The target is a DUF3284 domain-containing protein from Streptococcus.

Target sequence: MKVTRIGTVPIARLFETLLRSLQADYQENTGELLELQELQAGLTYIKQFGDKNQHSVGVKVLELQEPSLYRVHFQSNRGDEFITYECQALNQEETQVSYAYDFVAKDWFGKANHFLMSKLLTKSLERQFDAQLQALIRHAQEQEE

Starting minibinder sequence: QIPLFDSEPPSIALYYLSEFAHDHDHDHDHDKKEKLIKVLKKMMKEYKWYIKHSPRSKEVAEIGLEDTKEAYEELTQ

The two are predicted to dock like this:
């Protein structure tokens, strides 16, 4: 599942925005502030989420090749999720950015309800990913630093 | 606030789809529909929580909530 957009923003600014998001998420979940230069492939941490912290996911940064590639793995007892950001400079002011989502289910996937899958895992997730990609572009455009 | 660019709201969908798959293997149609409604309500509750308590996830969770509500309305009408 892949969404692609062109943003009027330099590639370095867009990618730095993505790294600042990772930095903030790492700090929120570990209490530790890493410098941007300390963010690298192999970084791991645990996220807990839900209103009672009843959900847990292991996070591992698989690839981080500034300014063009960021890939992360989310591991849970429900499956493995992979998110990939790919950036390509079209010129000095425009960047093509792709958001790819890949999901490897455990042994339950063949039993999944078709109604829920079609409504919530395909179309709804695509809309959510497009919104995340647009938000990334918008935040990168608003940075003055 | 810088948005989250991870799977937090997508993991909500993954979690509840897997929960339903485990629960319904031998159900007849009436029980199956009631379990679908229960799952959709749990998902809506989780999305509402993120909208209220996670500014960085709010925009994405609003989309998830909207689509979950639409699925709920389609199922109950």

The structures here are computed, so every effect on binding is a prediction rather than a measurement.

## Step 1: Position 10

We begin with p.Pro10Ala, in the binder's first helix, where the proline rests against the target's Phe129. Binding after this mutation is predicted to be stronger, and the variant becomes the parent, our name for the best design so far.

The alanine keeps Phe129 and adds the target's Tyr101 and Leu125. Removing the proline ring probably lets the helix settle into this hydrophobic patch.

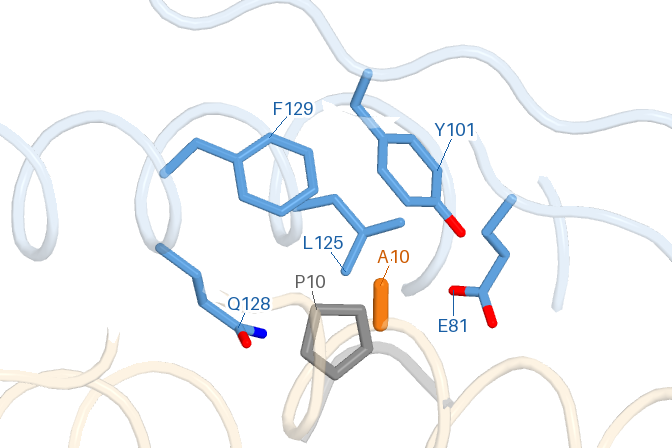
p.Pro10Ala near target Tyr101, Leu125 and Phe129, with the old side chain gray, the new one orange and target residues blue. Throughout, dashed lines are the polar contacts of just the one model drawn; the text counts only contacts that most of the models share.

## Step 2: Position 4

Next is p.Leu4Phe, in the binder's N-terminal loop. The leucine only grazes the target, around Ser21, Tyr85 and Gln132. For this mutation, predicted binding holds steady, so we keep the parent.

The phenylalanine makes backbone hydrogen bonds to the target's Tyr85 and Gln132, while the binder's Phe5 loses one to Ser21. The loop seems simply to trade contacts.

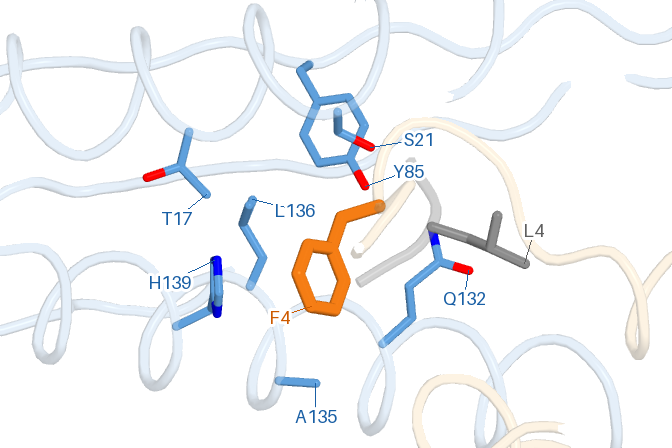
p.Leu4Phe with target Ser21, Tyr85 and Gln132.

## Step 3: Position 46

Consider p.Glu46Asp, in the binder's second helix. The glutamate hydrogen-bonds to the target's Gln54 and His55 and leans on His55, although it also lies near the like-charged Asp51. Relative to the parent, the predicted affinity is lowered, and the glutamate stays.

Aspartate keeps the hydrogen bonds but loses the packing against His55, and the binder's Tyr50 stops packing against the target's Gly50. The charge is unchanged, so reach may be what matters.

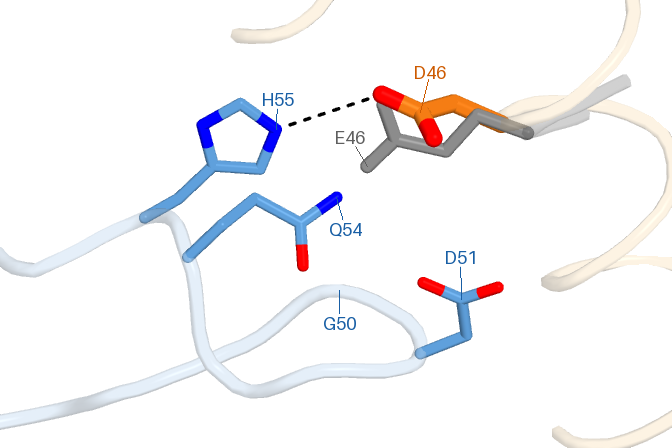
p.Glu46Asp with target Asp51, Gln54 and His55.

## Step 4: Positions 4 and 57

Here we have p.Leu4Phe/p.Ser57Tyr. The binder's Leu4 brushes the target, and Ser57, in its third helix, makes no lasting contact. Given this pair, the model would expect essentially unaltered binding, and neither mutation is kept.

The phenylalanine's backbone bonds to the target's Ser21 and Tyr85, while the tyrosine finds no stable partner. Neither ring appears to add useful packing.

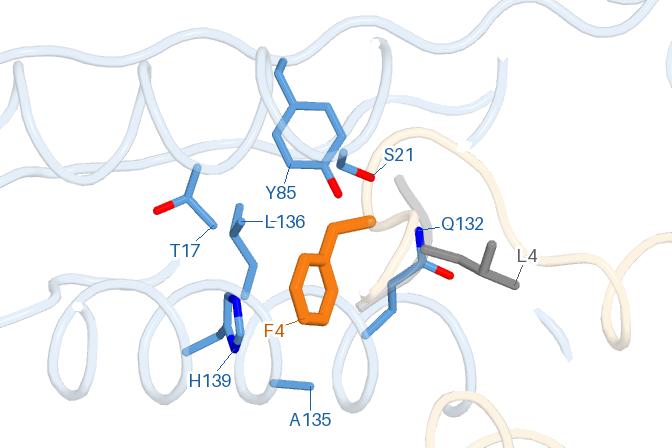
p.Leu4Phe with target Ser21, Tyr85 and Gln132.

## Step 5: Position 5

Further along the binder's loop is p.Phe5Met. The phenylalanine sits among the target's Ser21, Leu22, Asp25, Tyr70, Val72 and Tyr85, and its backbone bonds to Ser21, Tyr85 and Gln132. When it comes to this mutation, predicted binding stays about where it was, and so does the parent.

Methionine preserves those backbone bonds and lies against the target's Leu18, Ser21, Leu22 and Tyr70. This pocket apparently accepts a large hydrophobic side chain with or without a ring.

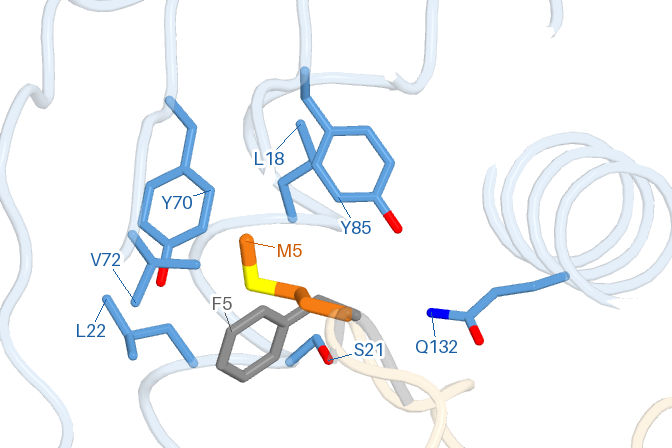
p.Phe5Met among target Leu18, Ser21, Leu22 and Tyr70.

## Step 6: Position 36

With p.Leu36Gly, we remove a side chain from the binder's second helix that touches the target's Asn113 and Leu116. This variant, set against the parent, is predicted to be a roughly equivalent binder, and it is not carried forward.

Glycine manages only a faint contact with Leu116. Since losing the whole side chain costs so little, this patch is probably peripheral.

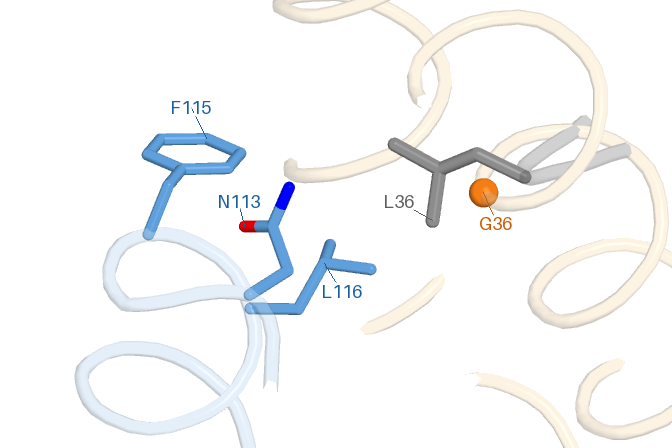
p.Leu36Gly beside target Asn113, Phe115 and Leu116.

## Step 7: Position 8

Now take p.Glu8Val, at the start of the binder's first helix. The glutamate forms a salt bridge with the target's Lys47, packs against Lys47 and Phe49, and sits near the target's acidic Asp25. Binding after this mutation is predicted to be weaker, so we retain the glutamate.

Valine still touches Lys47 and Phe49 but cannot form the salt bridge, and the binder's Phe5 shifts in its pocket. The attraction to Lys47 likely outweighs any repulsion from Asp25.

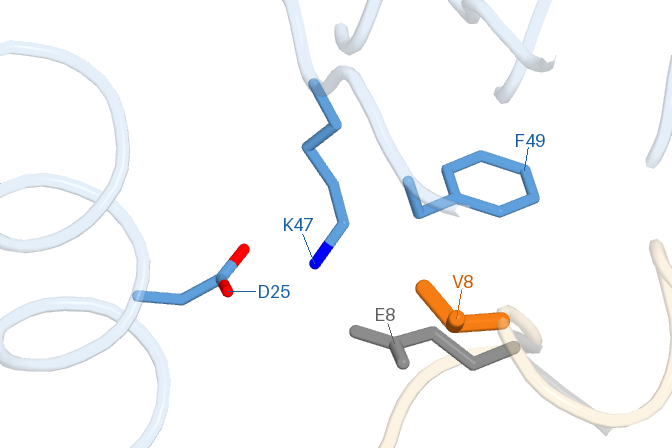
p.Glu8Val with target Asp25, Lys47 and Phe49.

## Step 8: Position 21

At the other end of that helix is p.Ala21Ser, where the alanine's methyl group meets the target's Trp108. For this mutation, predicted binding is lower, and the parent stands.

Serine only skims Trp108 and the target's nearby Lys111, Ala112 and Asn113, and the binder's distant Phe5 loses backbone bonds. A hydroxyl without a hydrogen-bond partner may be a poor substitute for a small nonpolar contact.

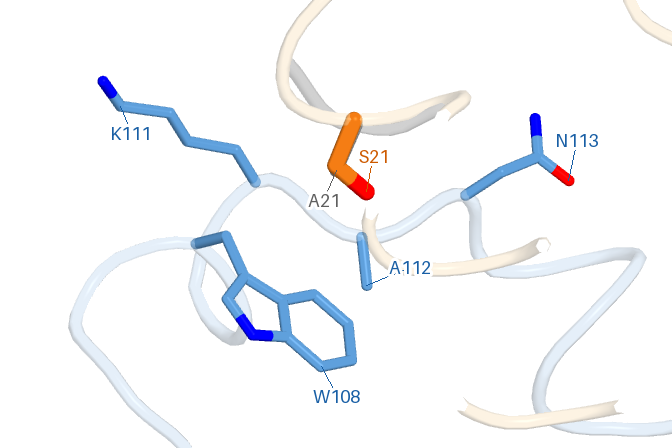
p.Ala21Ser near target Trp108, Lys111, Ala112 and Asn113.

## Step 9: Position 46

Consider p.Glu46Arg, which reverses the charge of the binder's glutamate that bonds to the target's Gln54 and His55, close to Asp51. Relative to the parent, the predicted affinity is sharply lowered, and the mutation is dropped.

You might expect arginine to pair with Asp51, but no salt bridge appears. It loses the hydrogen bonds and scarcely reaches the target's Phe49 and His55. Together with the aspartate, this suggests a site that favors a hydrogen-bond acceptor of glutamate's length.

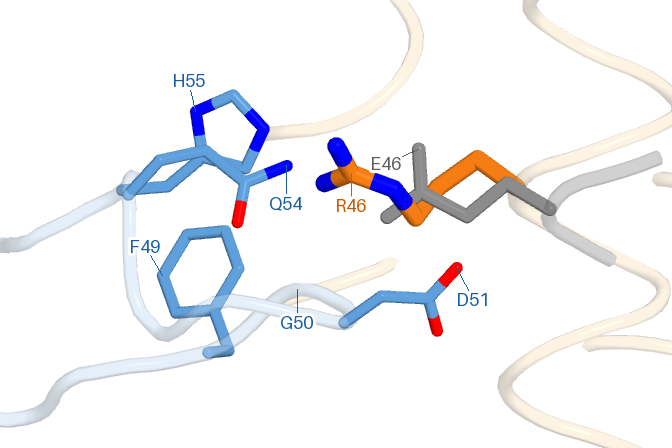
p.Glu46Arg with target Phe49, Asp51, Gln54 and His55.

## Step 10: Position 64

We move to the binder's third helix for p.Gly64Ala, where the glycine lightly touches the target's Gln128. Given this mutation, the model would expect improved binding, and the variant becomes the parent, with Ala10 retained.

Alanine's contact with Gln128 is just as light, so local contacts don't explain the gain. Alanine favors helices more than glycine does and may steady the fold. Elsewhere, the binder's Phe5 picks up the target's Phe74, and its Ser7 picks up Phe129.

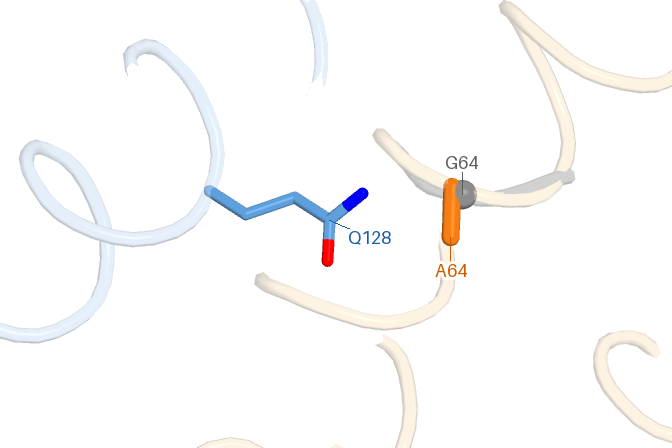
p.Gly64Ala beside target Gln128.

## Step 11: Position 4

We try p.Leu4Phe on this parent, in which the binder's leucine lies against the target's Asp25 and makes a backbone bond to Gln132. This time, predicted binding gets worse, and the leucine remains.

The phenylalanine lies against the target's Asp25 and Lys47, the Gln132 bond goes, and the binder's Phe5 loses its contact with Leu22. The same mutation was neutral earlier, so its cost seems to depend on how the loop already sits.

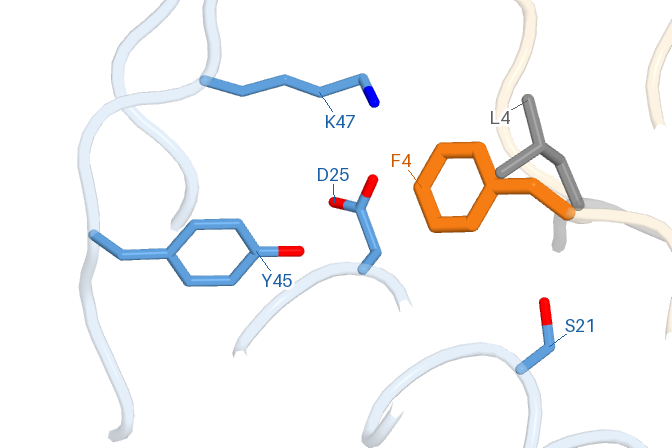
p.Leu4Phe with target Ser21, Asp25, Tyr45 and Lys47.

## Step 12: Position 2

Near the binder's N-terminus, p.Ile2Ser replaces an isoleucine that nestles against the target's Thr17, Arg20, Ser21 and His139. This variant, set against the parent, is predicted to be a weaker binder, and we leave it behind.

Serine holds no lasting contact, and the binder's Pro3, Phe5 and Ser7 each lose some packing. The isoleucine probably pins down the end of the loop, which a small polar residue cannot do.

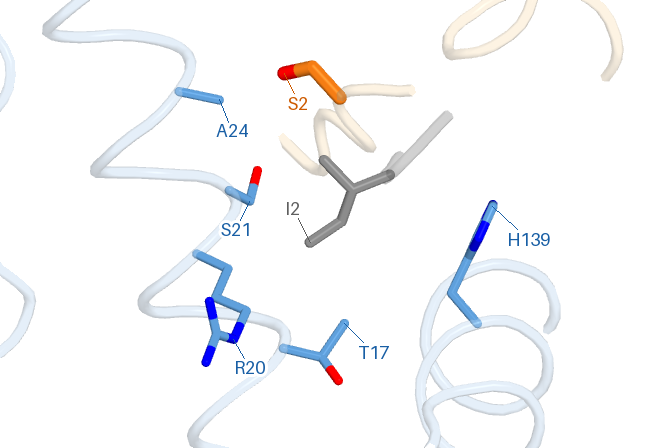
p.Ile2Ser near target Thr17, Arg20, Ser21 and His139.

## Step 13: Positions 13 and 67

Next comes p.Ala13Met/p.Asp67Trp. The binder's Ala13, in the first helix, grazes the target's Leu121. Its Asp67, in the third, hydrogen-bonds to the target's Ser124 and forms a salt bridge with Arg127. Binding after this pair is predicted to be stronger, and both mutations join the parent.

Methionine reaches the target's Leu121 and Leu125, while tryptophan covers Leu120, Leu121 and Ser124. The binder's Leu14 also gains Tyr101 and Leu125. Burying this leucine-rich surface plausibly repays the lost polar bonds, but we cannot credit either mutation alone.

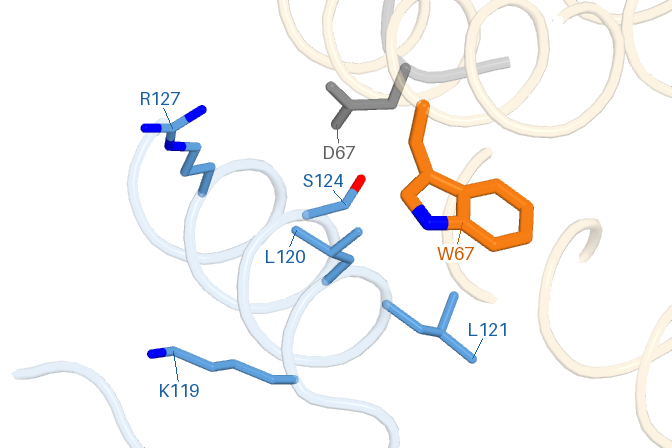
p.Asp67Trp with target Leu120, Leu121, Ser124 and Arg127.

## Step 14: Position 2

With p.Ile2Met, we revisit the binder's isoleucine that lies against the target's Thr17, Arg20, Ser21 and His139. For this mutation, predicted binding is lower, so isoleucine stays.

Methionine keeps most of those neighbors but trades Thr17 for Ala24, and the binder's Leu4 loses its backbone bond to the target's Gln132. Both serine and methionine give up Thr17, which suggests that isoleucine's branched shape matters along with its hydrophobicity.

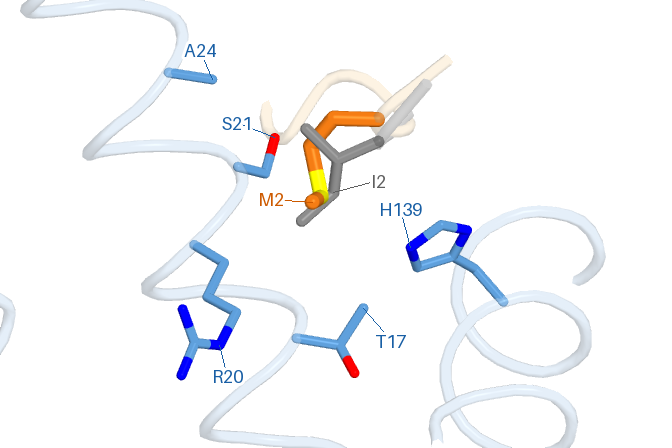
p.Ile2Met with target Thr17, Arg20, Ser21, Ala24 and His139.

## Step 15: Positions 19 and 46

Consider p.Glu19Trp/p.Glu46Tyr. In the binder's first helix, Glu19 forms a salt bridge with the target's Arg78, while in the second, Glu46 bonds to the target's Gln54 and His55. Relative to the parent, the predicted affinity is greatly lowered, and both glutamates are retained.

Tryptophan hardly meets Arg78, and tyrosine rests on the target's Gly50 without the old hydrogen bonds. Losing those polar links is the likely cause. That fits the other substitutions at position 46, although we cannot divide the cost between these mutations.

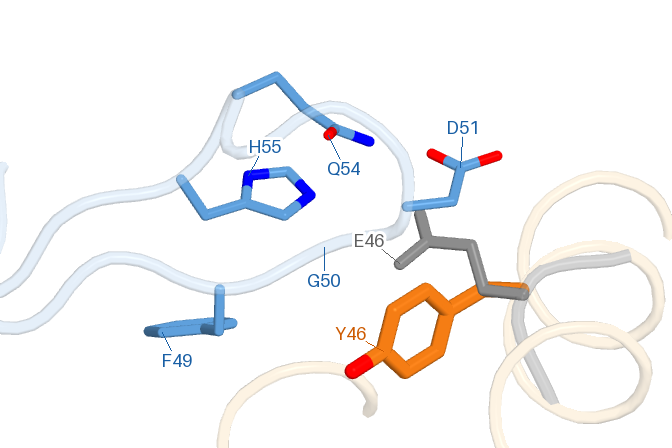
p.Glu46Tyr with target Gly50, Asp51, Gln54 and His55.

## Step 16: Position 50

Also in the binder's second helix is p.Tyr50Asp. The tyrosine lies against the target's Gly50 and hydrogen-bonds to its backbone. Given this mutation, the model would expect much diminished binding, and the parent is unchanged.

Aspartate makes no stable contact. It is probably too short to reach that backbone, and it brings negative charge toward a target loop that already carries Asp51.

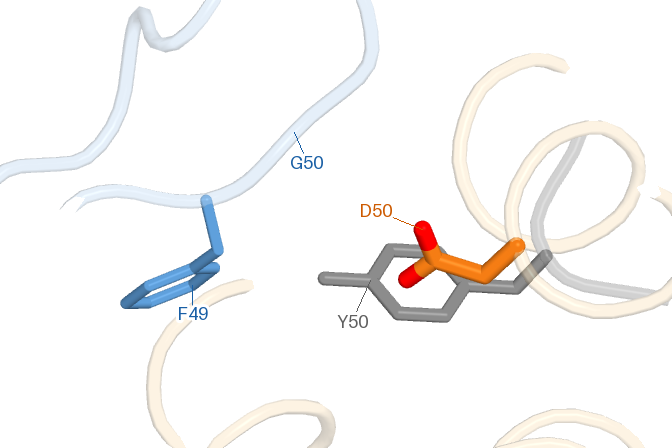
p.Tyr50Asp near target Phe49 and Gly50.

## Step 17: Position 3

Back in the binder's N-terminal loop, we have p.Pro3Glu. The proline sits against the target's Ala135, Leu136 and His139, with a backbone bond to Ser21. When it comes to this mutation, predicted binding gets far worse, so proline stays.

Glutamate leaves that patch for the target's Ala24, close to the target's negatively charged Asp25 and Glu28. The binder's Leu4 and Phe5 lose backbone bonds as well. Repulsion, lost packing and a more flexible loop probably all contribute.

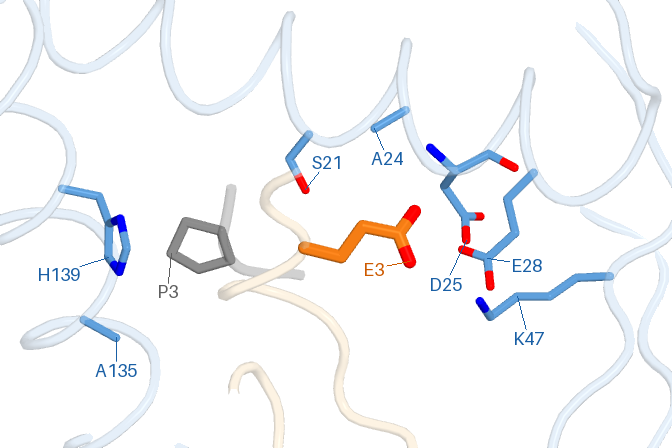
p.Pro3Glu with target Ala24, Asp25, Glu28, Ala135 and His139.

## The resulting design and what the target wants

The best design is the parent from step 13, carrying p.Pro10Ala/p.Ala13Met/p.Gly64Ala/p.Asp67Trp. It is predicted to bind far better than the starting design, and its interface is modeled with confidence.

Final sequence: QIPLFDSEPASIMLYYLSEFAHDHDHDHDHDKKEKLIKVLKKMMKEYKWYIKHSPRSKEVAEIALEWTKEAYEELTQ

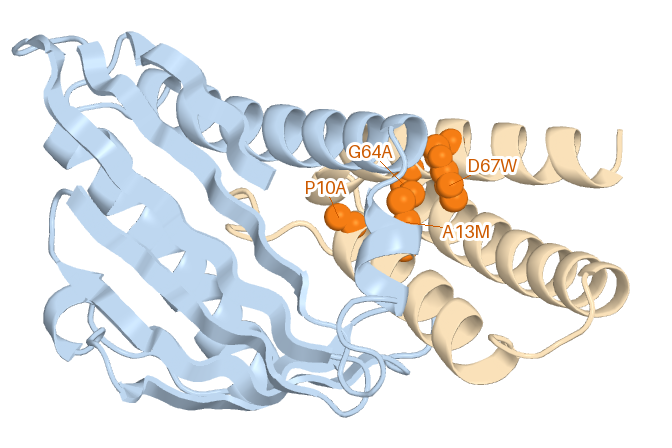
The final complex, with the target pale blue, the binder pale orange and side chains that differ from the start as orange spheres.

The predictions favor a well-seated N-terminal loop on the binder, with branched Ile2, rigid Pro3 and a large hydrophobic residue at position 5, either phenylalanine or methionine. In the binder's helices, they favor alanine at positions 10, 21 and 64, and Met13 together with Trp67 over the target's Leu120, Leu121 and Leu125.

They also favor specific polar links: the binder's Glu8 to the target's Lys47, Glu46 to Gln54 and His55, and Tyr50 to the backbone of Gly50. The binder's Glu19, paired with the target's Arg78, may help too, though it is never changed alone. The binder's Leu36 seems to contribute little, and aromatic rings at positions 4 and 57 bring no predicted gain.

The predictions argue against serine or methionine at binder position 2, serine at 21, and acidic residues at 3 or 50, near the target's own acidic groups. They also disfavor removing the charge at position 8, and shortening Glu46 or reversing its charge.